# Nanobody changes against an Agarivorans lipoprotein

The target is a lipoprotein, or possibly one domain of it, from an unclassified Agarivorans. Its site spans strands, adjoining loops and a short helical stretch, mixing hydrophobic and charged side chains.

Target sequence: MFSVKNNIVWLAVLLGVTACNSDKPLTDQNYTLHSSYSIENLSNYPFSLSITLNQQVITLGASPFSGTIAPGERRSLLEFVDIANANNPPSASFEQLTIQADLGDGMRTVYQQVTDQDWQHTISSNSKENYLLTLVDADLAL

Starting nanobody: QVQLVESGGGLVQAGGSLRLSCAASGSISSALLVGWYRQAPGKQRELVAAIFRNGYTYYADSVKGRFTLSRDNAKNTVYLQMNSLKPEDTAVYYCNVAKSDFYWGQGTQVTVSS

Backbone model:
């Protein structure tokens, strides 16, 4: 049994407002969605990432990125396919996402609480979605 | 980038069996999902069976116990064994491989007469 906590999903209706589309998620609980999550480091500092995934995502066979993200780099952190009619905002996929950087005075946490509004959400016509987190120097200030 | 060719569809009487095959032009061993969808006239396309990268398998409730999905990574081929077929299984069946994009076959018709 697959339970979708947000089966009344505003985002799925928003992008998929195409009447009579056979891929429309409102009528088919066997709908699949490819979800991907990226970070773009537009700061002058390398990022050290620590990622823990929600168990539901682990069950789908997902493995998160491990390592460092250089200045100017865009990196895919995670991707998976879900057999559900829901979107997968970052807060539903990451149990924890911690980004650390050394701003000249030692390693500091510069991002920790996954807030969905921080991510730019893009949906493609092939039942694909991407969430992009972009951080600049100003975002790293305490 | 990955081409998929389905075969094995056809006309069969209720209670019969069919085996669908899907040959992939590239490796399927790293795919996030390999599986089969179906679409009946006037209905939305639905996922019938899938194998995830970690080996977890999914079957739609309507086919559990009757359909068996398998794959042969060395041959880059996905199989759907369909037993105890019912008229409501009549549909076009599509092979699907999900990597960073979704790849689809052209579909194979399965028709189950009563």

Numbering runs sequentially along each chain rather than following an antibody scheme. Nothing here is measured: structures and binding effects all come from computation.

The starting binder lays Leu32 and Leu33 against target Val81, and Phe52 against target Leu60 and Ile83. Its framework Tyr37 hydrogen-bonds to target Thr32. Every change below is to the binder, and each variant is compared with the baseline, the best design so far.

## p.Phe102Val

Binder Phe102, in CDR3, packs against target His34, Asn126 and Lys128. What does a smaller valine do to binding?

Result: It impairs predicted binding, so the baseline stays. No reliable pose emerges, suggesting that this starting interface depends on the ring's contacts.

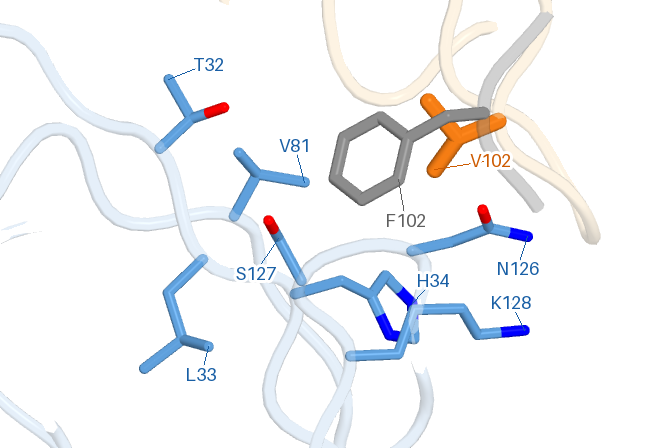
p.Phe102Val, overlaid on the earlier pose near target His34, Asn126 and Lys128, with the old side chain gray, the new one orange and target residues blue. Dashes in these pictures mark polar contacts in a single prediction; the text goes by what most predictions agree on, which may be fewer bonds.

## p.Phe52Trp/p.Asp101Glu

In CDR2, Phe52 rests on target Leu60 and Ile83; in CDR3, Asp101 only grazes target Asn126 and Lys128. Is enlarging both a gain or a loss?

Result: A large predicted gain, and both changes enter the baseline. Trp52 keeps the packing and hydrogen-bonds to the target's Val81 backbone, while Glu101 forms a salt bridge with target Lys128. Binder Tyr56 also settles onto target Thr59 and Leu60, though Phe102 leaves target Asn126. The indole NH and the longer acid may both help; their shares are unknown.

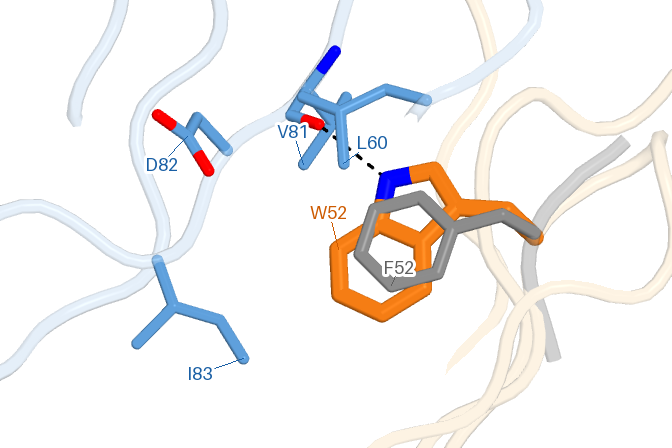
p.Phe52Trp beside target Leu60, Val81 and Ile83.

## p.Tyr56Trp/p.Ser100Ala

Tyr56 in CDR2 covers target Thr59 and Leu60, and Ser100 in CDR3 makes a backbone hydrogen bond to target Lys128. Where does this variant stand against the baseline?

Result: Far behind in predicted binding, without a dependable pose. Tryptophan may crowd the helical stretch, or the serine hydroxyl may help shape CDR3; neither change is tested alone.

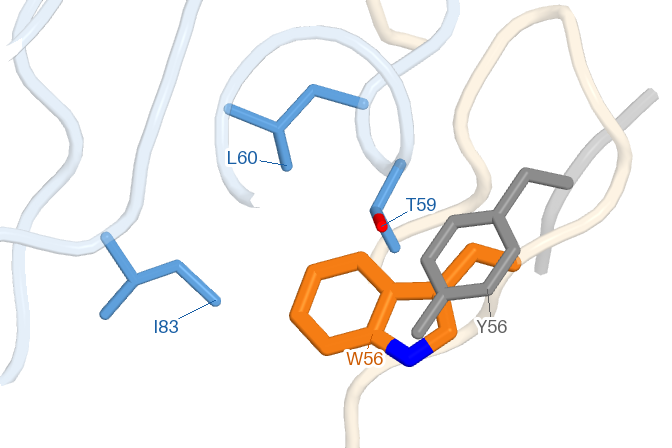
p.Tyr56Trp near target Thr59, Leu60 and Ile83.

## p.Trp52Asn/p.Tyr56Ser

Both binder rings touch target Leu60. Trp52 also contacts target Ile83 and the Val81 backbone, and Tyr56 meets Thr59. How do small polar replacements fare?

Result: Much worse, by prediction, and the placement is uncertain. Removing both rings probably leaves too little surface to cover the hydrophobic patch.

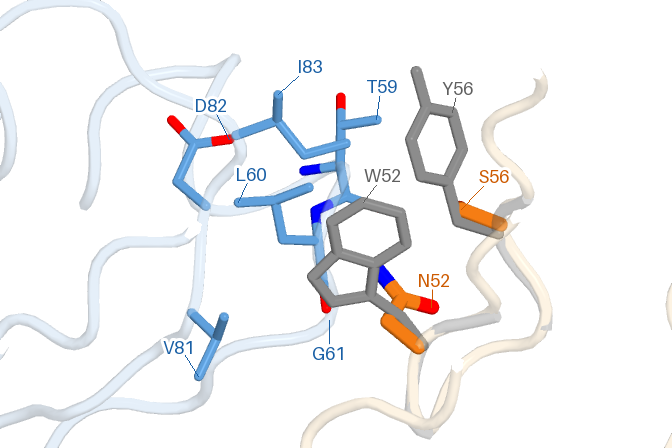
p.Trp52Asn/p.Tyr56Ser, overlaid on the earlier pose near target Thr59, Leu60, Val81 and Ile83.

## p.Phe102Trp

Binder Phe102 now lies against target Thr32 and His34. What does a larger ring do?

Result: It weakens predicted binding. Trp102 trades target Thr32 for Val81 and Ser127, keeps His34, and hydrogen-bonds to the Asn126 and Ser127 backbone. Binder Leu47 also reaches target Asn30. These added contacts do not explain the loss.

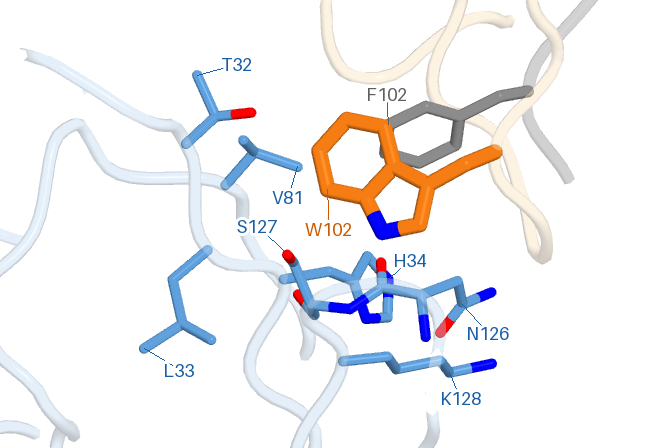
p.Phe102Trp among target Thr32, His34, Val81, Asn126 and Ser127.

## p.Ser100Lys

Binder Ser100 bonds to target Lys128 through its backbone. Is a long, positive side chain a gain or a loss?

Result: A predicted loss. The backbone bond survives, but lysine adds no contact, and binder Leu32 loses target Phe80. A positive charge so near Lys128 may be unfavorable.

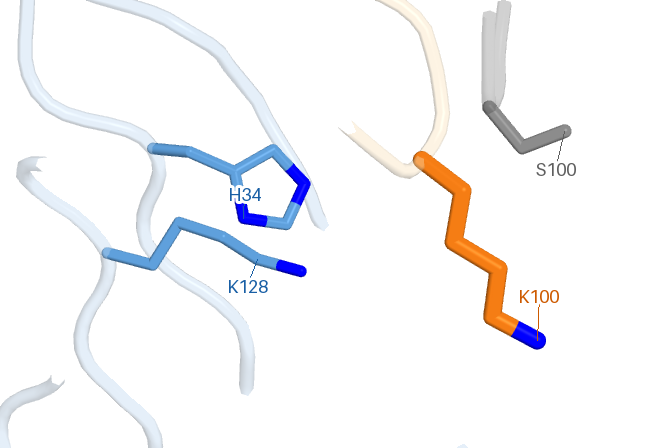
p.Ser100Lys near target His34 and Lys128.

## p.Trp52Tyr/p.Phe102Tyr

Binder Trp52 packs on target Leu60 and Ile83 and bonds to the Val81 backbone; binder Phe102 touches target Thr32 and His34. Where do two tyrosines leave the design?

Result: Far behind the baseline in the prediction, with no trustworthy pose. Losing the indole NH, adding a hydroxyl at 102, or both could be responsible.

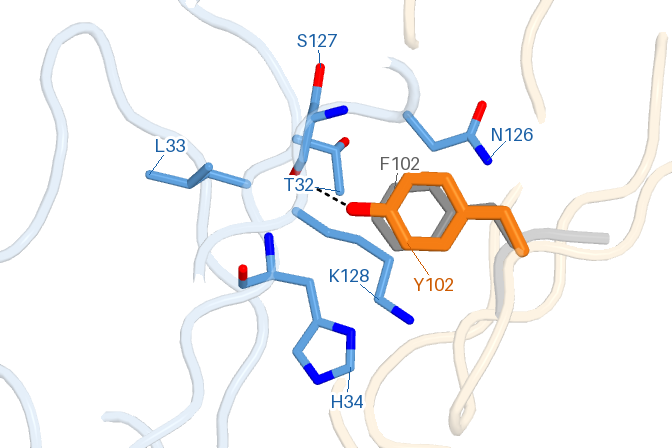
p.Phe102Tyr near target Thr32, His34 and Ser127.

## p.Leu32Met/p.Tyr58Arg

Leu32 in CDR1 lies along target Glu79, Phe80 and Val81, and Tyr58 in CDR2 touches target Ile83. How does this pair fare?

Result: Better in predicted binding, and both changes are carried forward. Met32 packs against target His34 and Val81. Arg58 forms a salt bridge with target Asp82, which binder Trp52 now touches too. The charge pairing is a plausible reason, though flexible methionine may contribute.

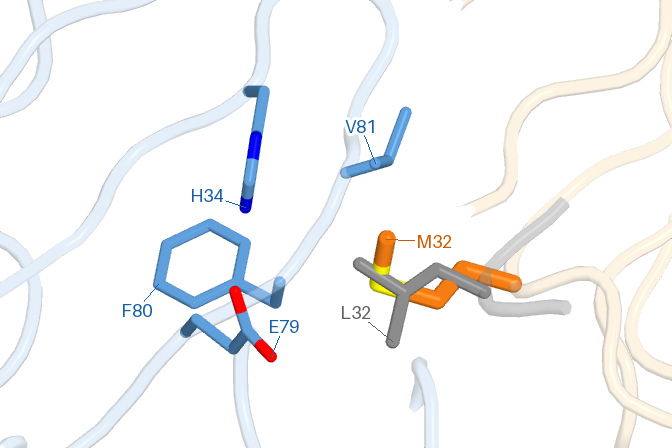
p.Leu32Met beside target His34, Glu79, Phe80 and Val81.

## p.Met32Leu/p.Trp52Val

Binder Met32 touches target His34 and Val81, while binder Trp52 spans target Leu60, Asp82, Ile83 and the Val81 backbone. What do these branched replacements do?

Result: They sharply impair predicted binding, and no convincing pose appears. Earlier baselines accommodate Leu32, so suspicion falls on Val52, which lacks tryptophan's reach and side-chain hydrogen-bond donor.

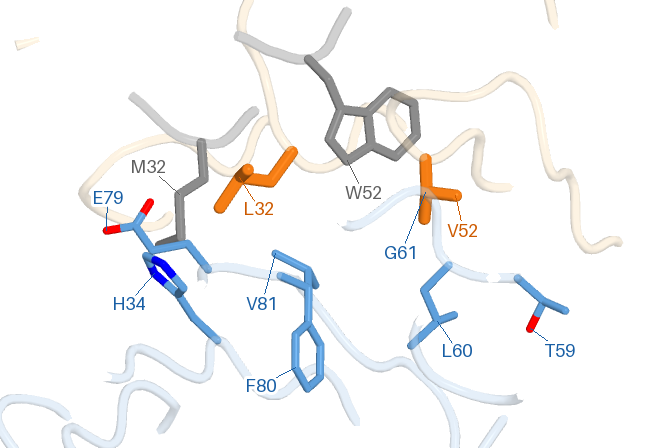
p.Met32Leu/p.Trp52Val near target His34, Leu60 and Val81.

## p.Phe102Val on the updated baseline

Binder Phe102 still rests on target Thr32 and His34. Is valine a gain or a loss in this setting?

Result: A predicted gain, and Val102 joins the baseline. It packs on target Thr32 and Ser127; binder Tyr37 picks up target Tyr31, while Trp52 releases target Asp82. The same change hurts the starting design, so context matters. With more anchors elsewhere, the ring may be dispensable, and a compact side chain may let the framework settle closer.

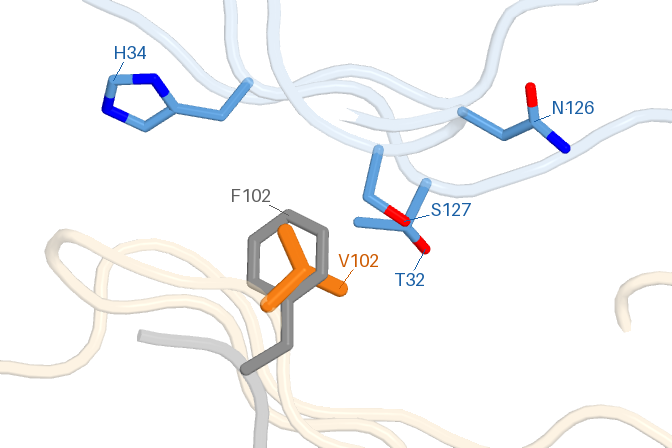
p.Phe102Val near target Thr32, His34 and Ser127.

## p.Arg58Asp/p.Ser100His

Binder Arg58 pairs with target Asp82, and the Ser100 backbone bonds to target Lys128. Where does this variant stand?

Result: Behind the baseline in predicted binding. Asp58 finds no lasting partner, while His100 keeps the backbone bond and adds a hydrogen bond to target Glu79. Replacing a salt bridge with like charges probably outweighs that addition, although histidine could carry its own cost.

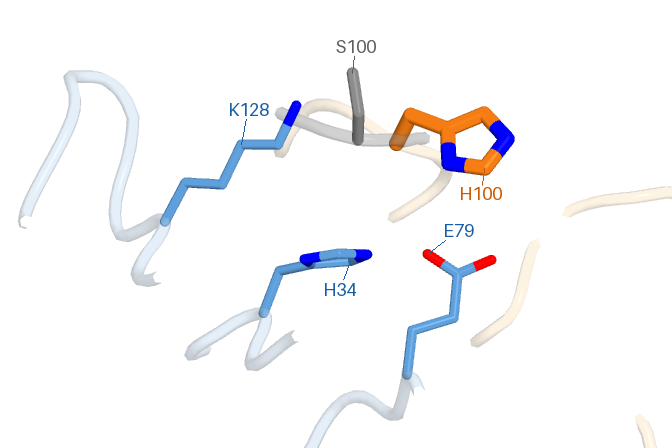
p.Ser100His near target His34, Glu79 and Lys128.

## p.Asn54Arg/p.Ala98Leu

Asn54 in CDR2 hydrogen-bonds to the target's Thr59 backbone and touches Gly61. Ala98 in CDR3 sits against target Val81. How do larger side chains fare?

Result: Far worse, according to the model, which finds no secure pose. Both original residues sit close to the target, so either replacement may be too bulky.

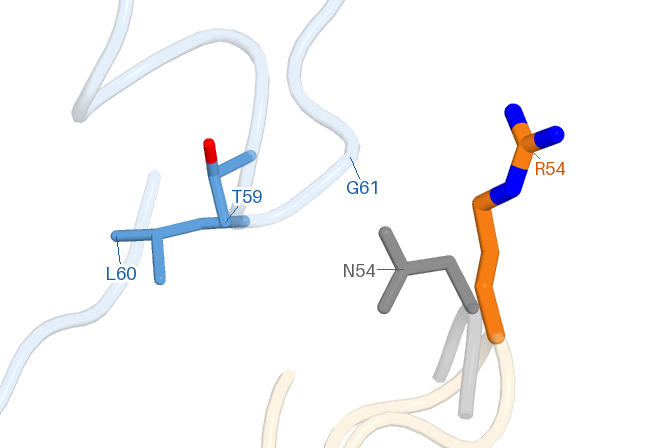
p.Asn54Arg, overlaid on the earlier pose near target Thr59, Leu60 and Gly61.

## p.Trp52Tyr/p.Asn54His

Binder Trp52 contacts target Leu60, Ile83 and the Val81 backbone; binder Asn54 contacts target Thr59 and Gly61. What does changing both do?

Result: It greatly impairs predicted binding. Tyr52 keeps target Leu60 and hydrogen-bonds to Asp82, but loses Ile83 and Val81. His54 bonds to the target's Thr59 and Leu60 backbone and packs on Leu60 and Gly61, while binder Tyr37 gains target Asn30. The new contacts seemingly cannot replace tryptophan's hold on the strand, though the two effects are not separated.

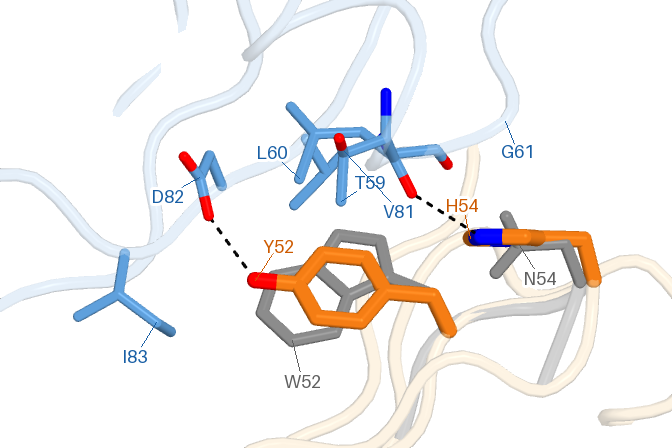
p.Trp52Tyr/p.Asn54His among target Thr59, Leu60, Gly61, Val81, Asp82 and Ile83.

## p.Leu33Tyr/p.Ser100Gln

Leu33 in CDR1 packs on target Val81, and binder Ser100 makes its backbone bond to target Lys128. Are these enlargements a gain or a loss?

Result: A large predicted loss. Tyr33 spreads across target Thr32, Val81 and Ile83, and Gln100 retains the backbone bond. However, binder Tyr37 loses its bond to the target's Thr32 backbone, Arg58 loses its salt bridge, and Val102 leaves target Ser127. The added bulk may pry neighboring contacts apart.

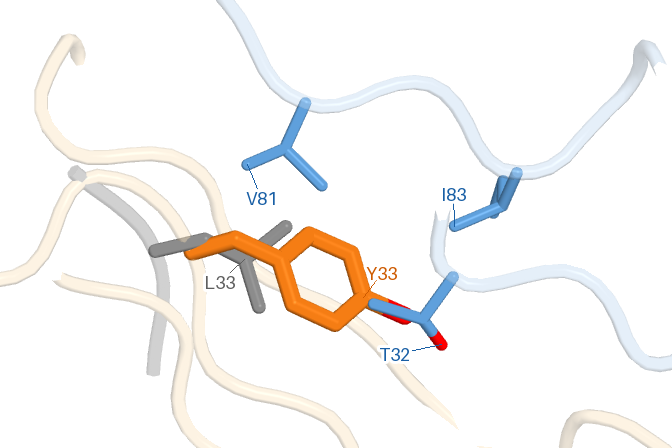
p.Leu33Tyr against target Thr32, Val81 and Ile83.

## p.Val102His

Binder Val102 nestles against target Thr32 and Ser127. Where does histidine place the design?

Result: Far behind the baseline in predicted binding. His102 keeps both contacts, adds target His34 and hydrogen-bonds to the Ser127 backbone. The contacts alone do not account for the drop; partly burying a polar ring may be costly.

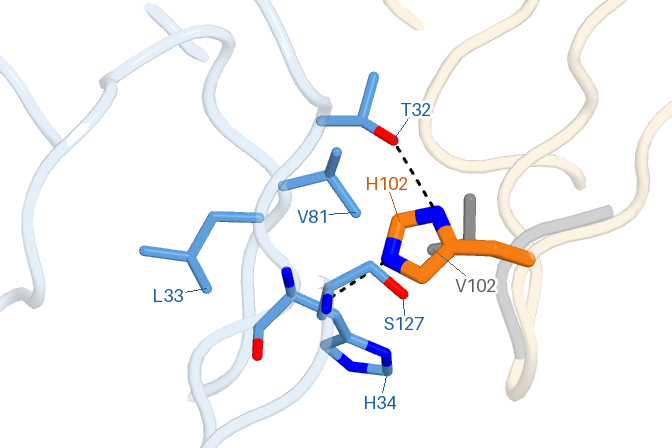
p.Val102His among target Thr32, His34 and Ser127.

## p.Tyr56Ile/p.Arg58Ser

Binder Tyr56 covers target Thr59 and Leu60, and binder Arg58 pairs with target Asp82. How do smaller residues fare?

Result: Worse by prediction, and the pose shifts. Ile56 touches target Asp23 and Thr59, while Ser58 bonds to the target's Lys24 backbone and packs on Lys24 and Leu26. Binder Leu47, Ala50 and Trp52 gain target Leu26, Ile83 and Lys24 respectively, but Asn54 loses target Gly61. The ring and salt bridge together probably help hold CDR2 in place.

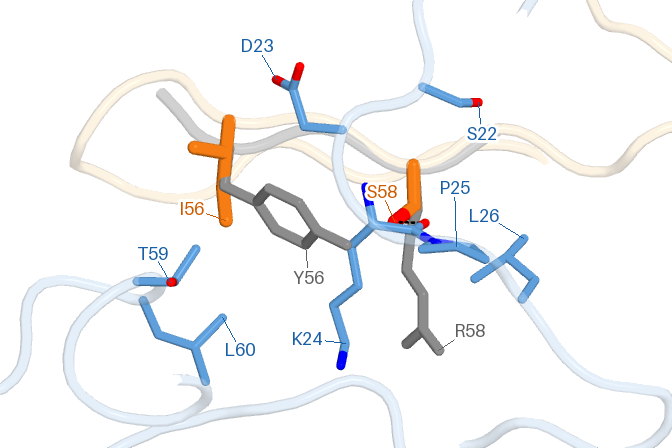
p.Tyr56Ile/p.Arg58Ser near target Asp23, Lys24, Leu26 and Thr59, with the old binder overlaid on the new pose.

## p.Ser100Thr

Binder Ser100 holds target Lys128 by a backbone hydrogen bond. What does an extra methyl group do?

Result: It leaves predicted binding about unchanged, and the baseline keeps serine. Thr100 only brushes target His34 and Lys128. A small hydroxyl-bearing residue seems adequate here even without a steady backbone bond.

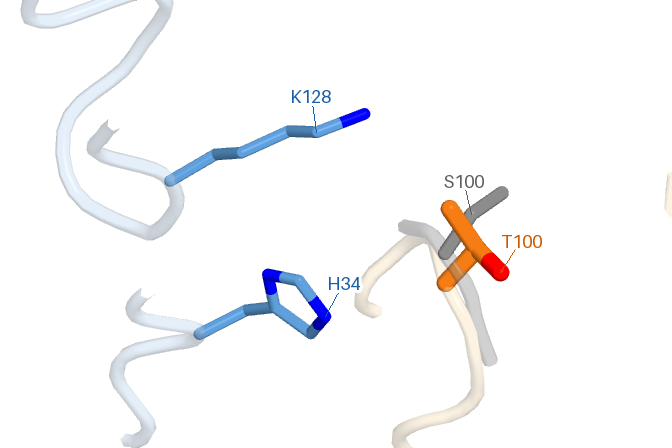
p.Ser100Thr near target His34 and Lys128.

## The final design

The best design carries p.Leu32Met/p.Phe52Trp/p.Tyr58Arg/p.Asp101Glu/p.Phe102Val. Its predicted binding is far better than the starting nanobody's, and its interface is modelled with confidence.

Final sequence: QVQLVESGGGLVQAGGSLRLSCAASGSISSAMLVGWYRQAPGKQRELVAAIWRNGYTRYADSVKGRFTLSRDNAKNTVYLQMNSLKPEDTAVYYCNVAKSEVYWGQGTQVTVSS

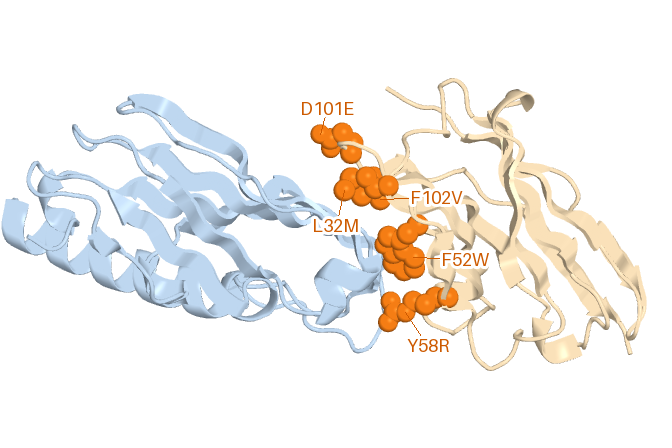
The final complex, with the target pale blue, the binder pale orange and side chains that differ from the start as orange spheres.

## What this target wants

The predictions favor hydrophobic cover over target Leu60, Val81 and Ile83. Binder Trp52 is central, combining a broad ring with a hydrogen bond to the Val81 backbone, and every variant replacing it falls far behind, though always with a second change. Binder Tyr56 and Asn54 hold the target's Thr59 to Gly61 stretch. Binder Met32, Leu33 and Ala98 surround target Val81, with Met32 also along Glu79 and Phe80 in the final model.

Around this core, the predictions favor complementary charges: binder Arg58 for target Asp82, and binder Glu101 for target Lys128. Binder Tyr37 and Asn96 hydrogen-bond to target Thr32, though neither is varied. Position 100 suits serine or threonine, and position 102 suits compact valine once the other anchors are present.

The models argue against lysine at binder position 100 and tryptophan or histidine at 102. Paired changes also caution against shrinking 52 or 56, an acid at 58, and bulk at 33, 54 or 98. Extra contacts are no assurance of better predicted binding, especially when they displace existing ones.